Researcher: The binder covers a patch of mostly strands and loops, with a little helix, on a META domain-containing protein from Stappiaceae.

The target is: MRKYVRLRWLMSACLVSALGAFSSAPADAQDAEVPLDLLGNWKAETIDGTPVAADVVTLLEFEEAGTVDGNGGCNQIFGPLRTEGRNIRIGPLSVTRKACPPDVLNQEKAFLKALNATRDFKKLPAEGALLLLDGQGTEVGRFVYAD

The starting nanobody is: QVQLQESGGGLVQAGGSLRLSCAASGSIPPHQLMGWYRQAPGKEREFVAGIASPRFIEYADSVKGRFTISRDNAKNTVYLQMNSLKPEDTAVYYCAVGNPNGSIYFLDDADDYGYWGQGTQVTVSS

In silico complex, binder last:
């Protein structure tokens, strides 16, 4: 059972408009490519406002093929990335189950929760940083290039 | 709806090899978790291997190095190559696909799989 349906309809031209109908918006909205400024390897600096512990490396890679790979500090993660313009959705995520100290696993849970909540992103070029944002525009993760 | 059919089981001598296949009918979402489980008589079903992508694969410790999971998305099929078989590998082997309603999947958690095949018997004689 799917929680959401990707639907392309050319006819449902929905919309609204009386006369200056702008119902002919570009038909590309359903399969927007992954934004180029999102691609690459990222290292988390904060998760939900909390700094990542100094000896923990949390990684996130966005790929052109529409996938997310990463590591939450202990476990590897993988799943789809869906984009519509600059709006993004991450997951569902497959996660390995390695044993690690409880504080590392708790930080990893917060990371997975932040990824699940992500709806948008913002680049800060002067800082070399990427922000992930929830549906209210609240920062849920801050990343720098991992090299 | 997804329907799963395993094949390739049988009787083999210890040290031998078998290749299991699991054909899925119906639509499987992209990057959906797929896996193999097994159940020996009188035991609980146990994880064997799981795959989400060629770079995201996990094995049970007892089979690591001997078994290889792979998938062919064009044929909607997952495979389990089993080498260096031991009598302890004797079990019914089940193919499984991740629950479409999940948001996080653990490859080795049976509760994260929502569709299961009928199973194929593997018997390894000494």
């Amino acid at each position: 059972m799917r929680k959401y349906v990707r639907l392309r309809w050319l006819m449902s031209a929905c919309l609204v408009s009386a006369l200056g109908a702008f119902s002919s918006a570009p038909a590309d909205a359903q399969d927007a490519e992954v934004p180029l400024d999102l691609l690459g390897n990222w290292k988390a600096e904060t998760i939900d406002g909390t700094p990542v512990a100094a000896d923990v490396v949390t990684l996130l890679e966005f790929e052109e093929a529409g996938t997310v790979d990463g590591n939450g500090g202990c476990n590897q993660i993988f799943g789809p990335l869906r984009t519509e313009g600059r709006n993004i959705r991450i997951g569902p995520l497959s996660v390995t189950r390695k044993a690690c100290p409880p504080d590392v696993l708790n930080q990893e849970k917060a990371f997975l929760k932040a990824l699940n909540a992500t709806r948008d992103f913002k680049k800060l070029p002067a800082e070399g940083a990427l922000l992930l944002l929830d549906g209210q525009g609240t920062e849920v993760g801050r990343f720098v290039y991992a090299d | 709806q997804v329907q799963l059919q395993e094949s390739g089981g049988g009787l083999v001598q210890a040290g031998g090899s078998l290749r299991l296949s699991c054909a899925a009918s119906g639509s499987i979402p992209p990057h959906q978790l797929m896996g193999w489980y097994r159940q020996a008589p009188g035991k609980e079903r146990e994880f064997v291997a799981g795959i989400a992508s060629p770079r995201f694969i996990e094995y049970a410790d007892s089979v690591k190095g001997r078994f290889t999971i792979s998938r062919d998305n064009a044929k909607n099929t997952v495979y389990l190559q089993m080498n260096s078989l031991k009598p302890e590998d004797t079990a019914v082997y089940y193919c499984a696909v991740g629950n479409p309603n999940g948001s996080i999947y653990f490859l080795d958690d049976a509760d994260d799989y929502g569709y299961w095949g009928q199973g194929t018997q593997v018997t390894v004689s000494s």

Numbering is sequential along each chain, with no antibody scheme. How do they meet?

Modeller: The binder's CDR1 and CDR2 gather around target F78, while CDR3 runs along target P92 to R97. Every structure and binding outcome here is computed, not measured. Each trial is compared with the parent, the best design so far.

Researcher: What does S103->D, in CDR3, do to the interaction?

Modeller: Nothing notable; the predicted interaction holds. The pose shifts, but either residue hydrogen-bonds to target L93 backbone to backbone, which needs no particular side chain. Serine stays.

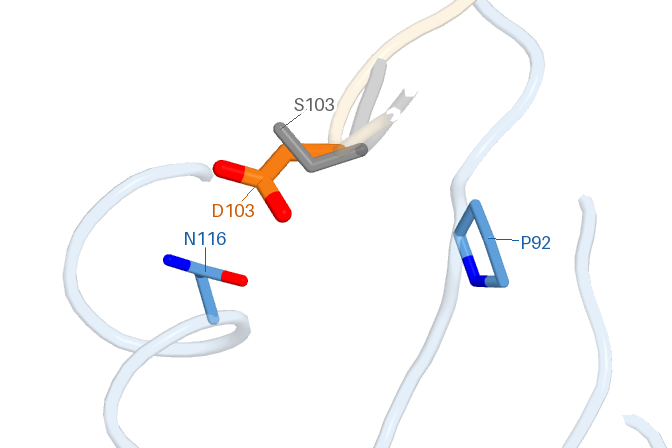
S103->D near target P92 and N116, with the old side chain gray, the new one orange and target residues blue. Each close-up shows one of several predicted models, with close polar atoms joined by dashes; the text goes by what most predictions agree on, which may be fewer bonds.

Researcher: Does Y105->L, also in CDR3, bind more tightly than the parent?

Modeller: Yes, far more tightly in the prediction, and it becomes the parent. Leucine keeps tyrosine's contact with target P92 and backbone bonds to L93 and V95. The pose shifts: binder I104 gains target L93, and binder L107 gains S94 and a backbone bond to V95, though binder R55 loses its salt bridge to D69. The smaller side chain may let the loop settle closer.

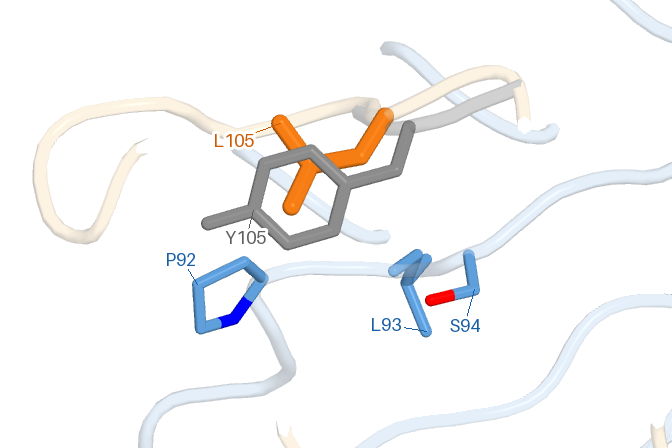
Y105->L beside target P92, L93 and S94.

Researcher: Is neighbouring I104->T an improvement or a regression?

Modeller: A predicted regression. Isoleucine rests against target L93 and L112, while threonine trades both for V95. Those leucines probably suit a larger, nonpolar partner, so isoleucine stays.

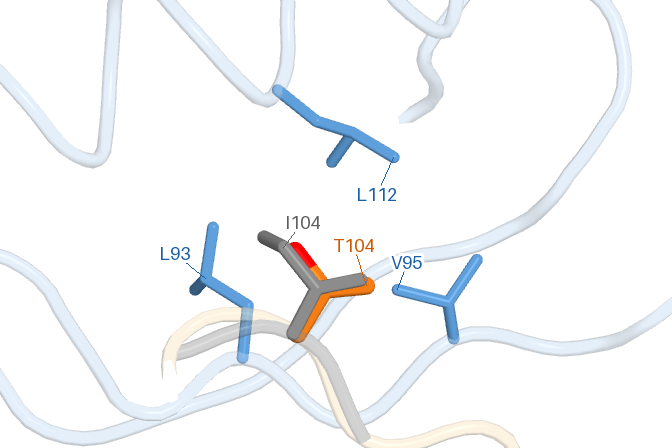
I104->T with target L93, V95 and L112.

Researcher: With E58->Q in CDR2, would binding suffer?

Modeller: No, it is expected to improve, and the mutation is kept. Both residues lie against target T96, but glutamine adds a hydrogen bond to the R97 backbone, plausibly because its amide can donate one where glutamate cannot. Binder L105 slips off target P92.

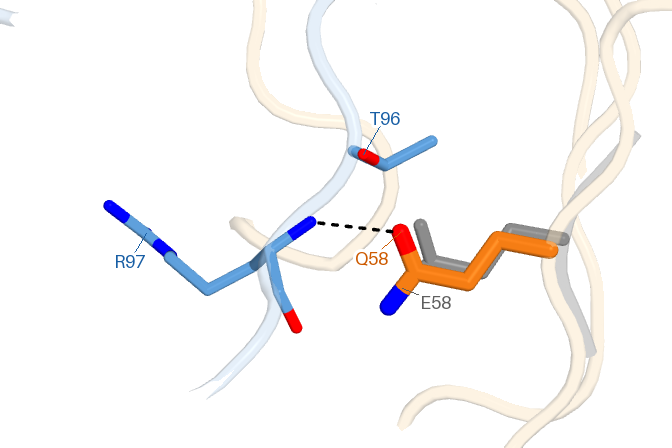
E58->Q beside target T96 and R97.

Researcher: Characterise the effect of F56->L, in the same loop.

Modeller: Favourable: modelled binding improves, giving a new parent. Leucine keeps phenylalanine's contacts with target Q76, I77, F78 and T96 but gives up S94 and V95, and binder L105 returns to P92. A compact hydrophobic group may simply fit better.

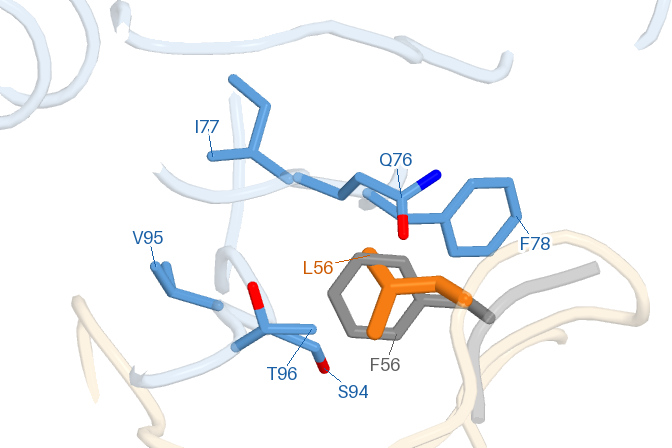
F56->L among target Q76, I77, F78, S94, V95 and T96.

Researcher: Suppose I claim that I104->G makes a better binder. Do you agree?

Modeller: I disagree; it is predicted to bind far worse and is dropped. Glycine loses target L112 and only grazes L93 and V95. Binder S103 and Q58 lose their bonds to the target backbone, although S103 reaches target N116 and binder L56 reaches S94. As with threonine, lost hydrophobic bulk is a likely cause, perhaps compounded by a floppier loop.

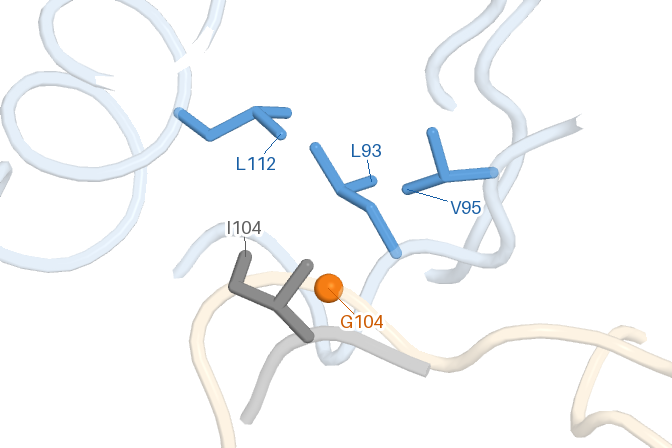
I104->G with target L93, V95 and L112.

Researcher: What does P30->A, in CDR1, do?

Modeller: Computed binding hardly moves. Neither residue makes lasting contact with the target, and the parent keeps proline.

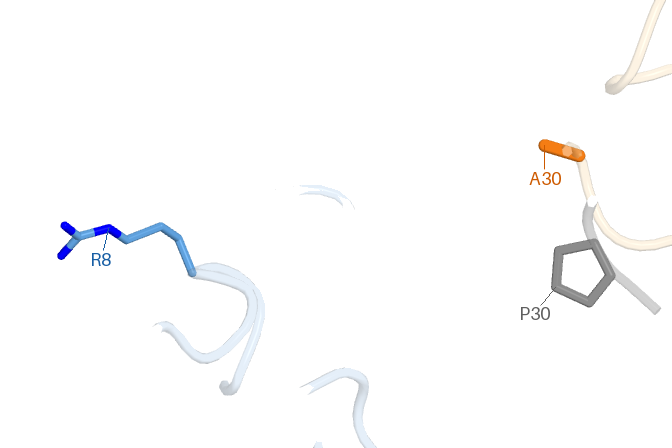
P30->A with target R8.

Researcher: Does R55->H, in CDR2, bind more tightly?

Modeller: No, predicted binding is essentially unchanged, so arginine stays. In the current parent it forms salt bridges with target E61, E63 and D69, and its backbone bonds to Q76. Histidine merely brushes Q76. The contacts don't explain why that loss costs so little.

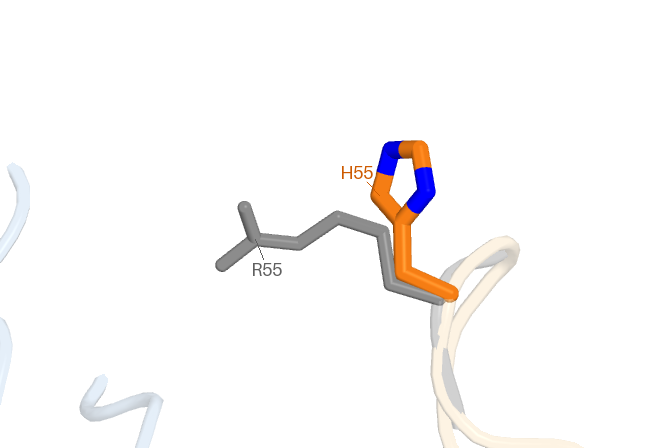
R55->H with the old binder laid onto the new pose and no target residue close enough to draw.

Researcher: Is D108->W, in CDR3, a step forward or back?

Modeller: A step back, by the prediction. Aspartate lies against target R97 and pairs with its positive charge. Tryptophan finds no stable contact, and binder F106 loses R97 too. The missing salt bridge probably matters.

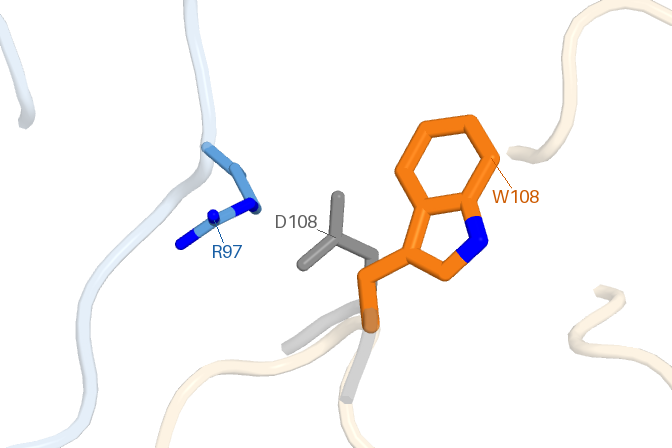
D108->W near target R97.

Researcher: Would binding suffer with D108->E?

Modeller: Yes, it is expected to. Glutamate keeps the charge but scarcely reaches target R97, with no salt bridge. Together, the two trials suggest that aspartate's length matters along with its charge, and it stays.

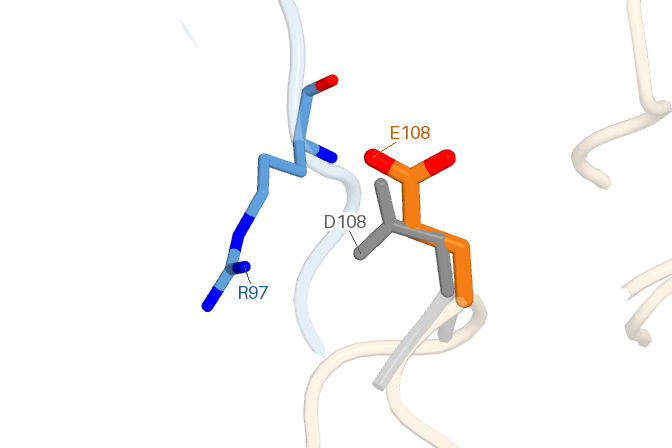
D108->E near target R97.

Researcher: How would you describe the effect of D109->E, next door?

Modeller: Neutral: modelled binding is unaltered. Aspartate here only skims target R97, whereas glutamate forms a salt bridge. Perhaps that adds little with binder D108 already paired there. The parent stands.

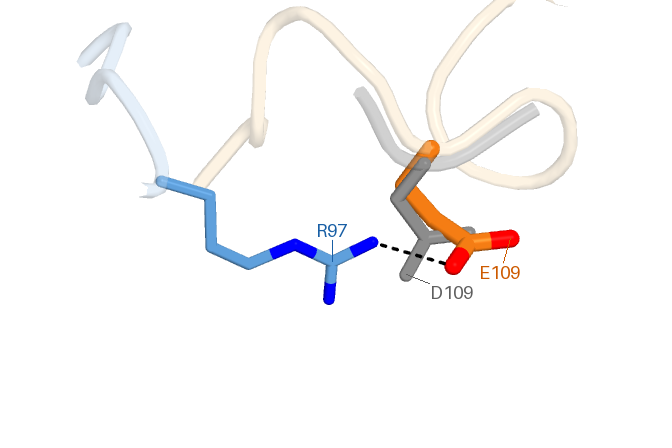
D109->E near target R97.

Researcher: Say I claim that Q58->T beats the parent. Agree or disagree?

Modeller: Disagree; it is predicted to be about equal, and glutamine stays. Threonine loses the bond to the target's R97 backbone and most contact with T96, while binder D109 settles against R97. So the earlier gain may owe as much to removing glutamate as to adding that bond.

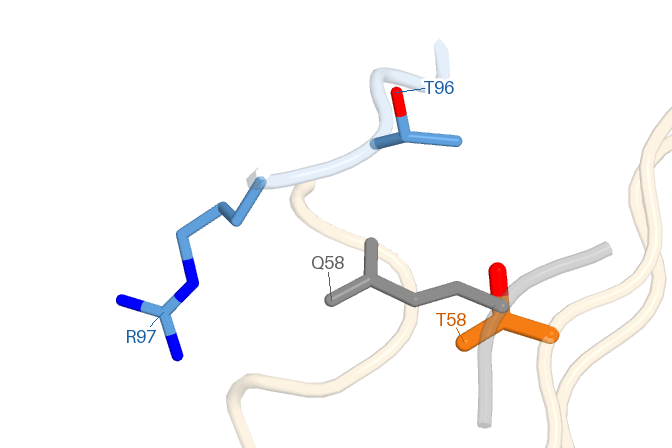
Q58->T beside target T96 and R97.

Researcher: What does L33->S, in CDR1, do to the interaction?

Modeller: It greatly loosens the predicted interaction and is discarded. Leucine hardly touches target S94, and serine actually hydrogen-bonds to it, but binder L107 loses its packing on S94 and V95. L33 may be propping CDR3 in place.

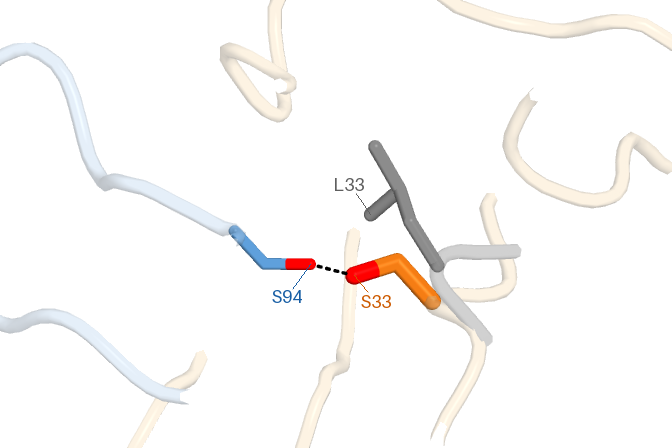
L33->S near target S94.

Researcher: Does S103->Y bind more tightly than the parent?

Modeller: No, computed binding is about the same. Tyrosine keeps the backbone bond to target L93, spreads over I90 through L93 and N116, and adds hydrogen bonds to the backbone at I90 and N116. However, binder I104 loses target L93 and binder L105 loses P92, possibly cancelling the gain. Serine remains.

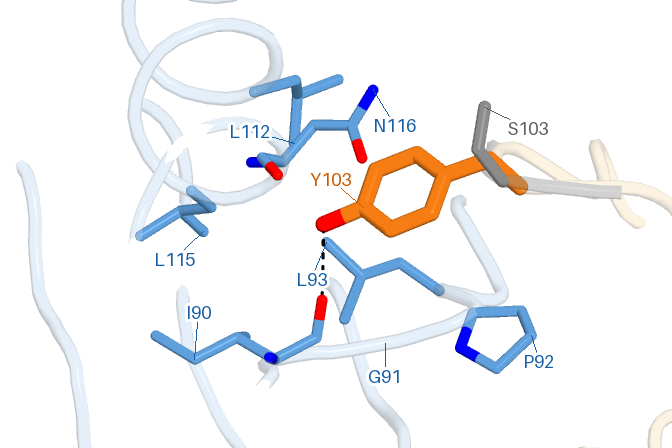
S103->Y among target I90, G91, P92, L93, L112, L115 and N116.

Researcher: Is A52->L, in CDR2, an improvement or a regression?

Modeller: A large predicted regression, so alanine stays. It sits lightly against target F78 and S94, and with leucine the complex has no reliable modelled arrangement. Crowding is plausible, but there are no dependable contacts to confirm it.

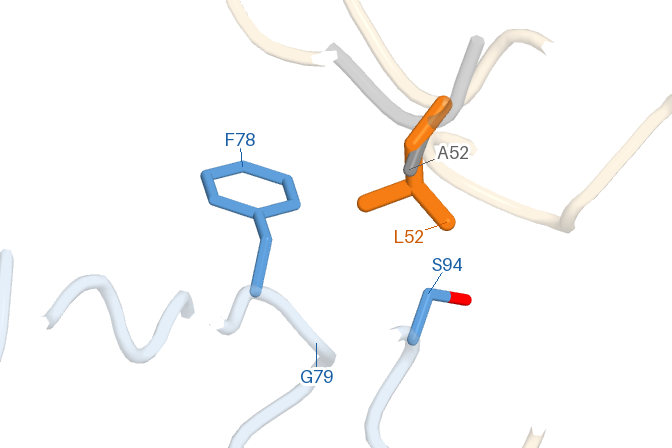
A52->L near target F78, G79 and S94.

Researcher: Which design is best overall?

Modeller: The one carrying F56->L/E58->Q/Y105->L, which is predicted to bind far better than the start, with a confidently modelled interface.

Its sequence is: QVQLQESGGGLVQAGGSLRLSCAASGSIPPHQLMGWYRQAPGKEREFVAGIASPRLIQYADSVKGRFTISRDNAKNTVYLQMNSLKPEDTAVYYCAVGNPNGSILFLDDADDYGYWGQGTQVTVSS

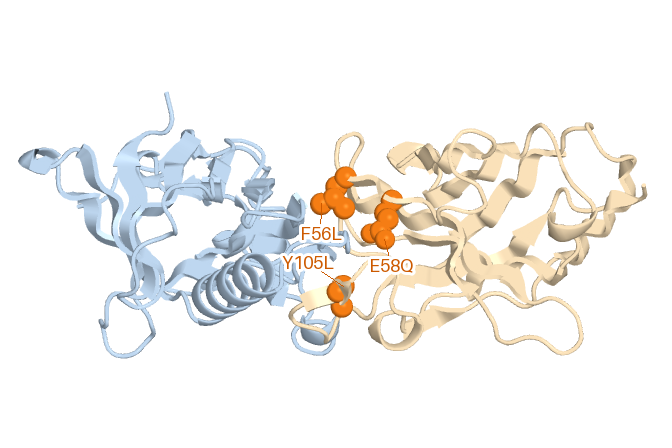
The final complex, with the target pale blue, the binder pale orange and side chains that differ from the start as orange spheres.

Researcher: What does this target want from a binder?

Modeller: The predictions favour a CDR3 whose backbone pairs with target L93 and V95 through binder positions 103, 105 and 107. They favour hydrophobic isoleucine at binder 104 against target L93 and L112, leucine over the original aromatics at 56 and 105, and a short acid at 108 for target R97. Binder H31, S53 and L56 cover target F78, and neutral glutamine or threonine suits binder 58.

Binder positions 30, 55, 103 and 109 tolerate the substitutions tried, so extra contacts alone promise little. The predictions argue against shrinking binder I104, replacing D108 with something longer, enlarging A52 or swapping L33 for a small polar residue.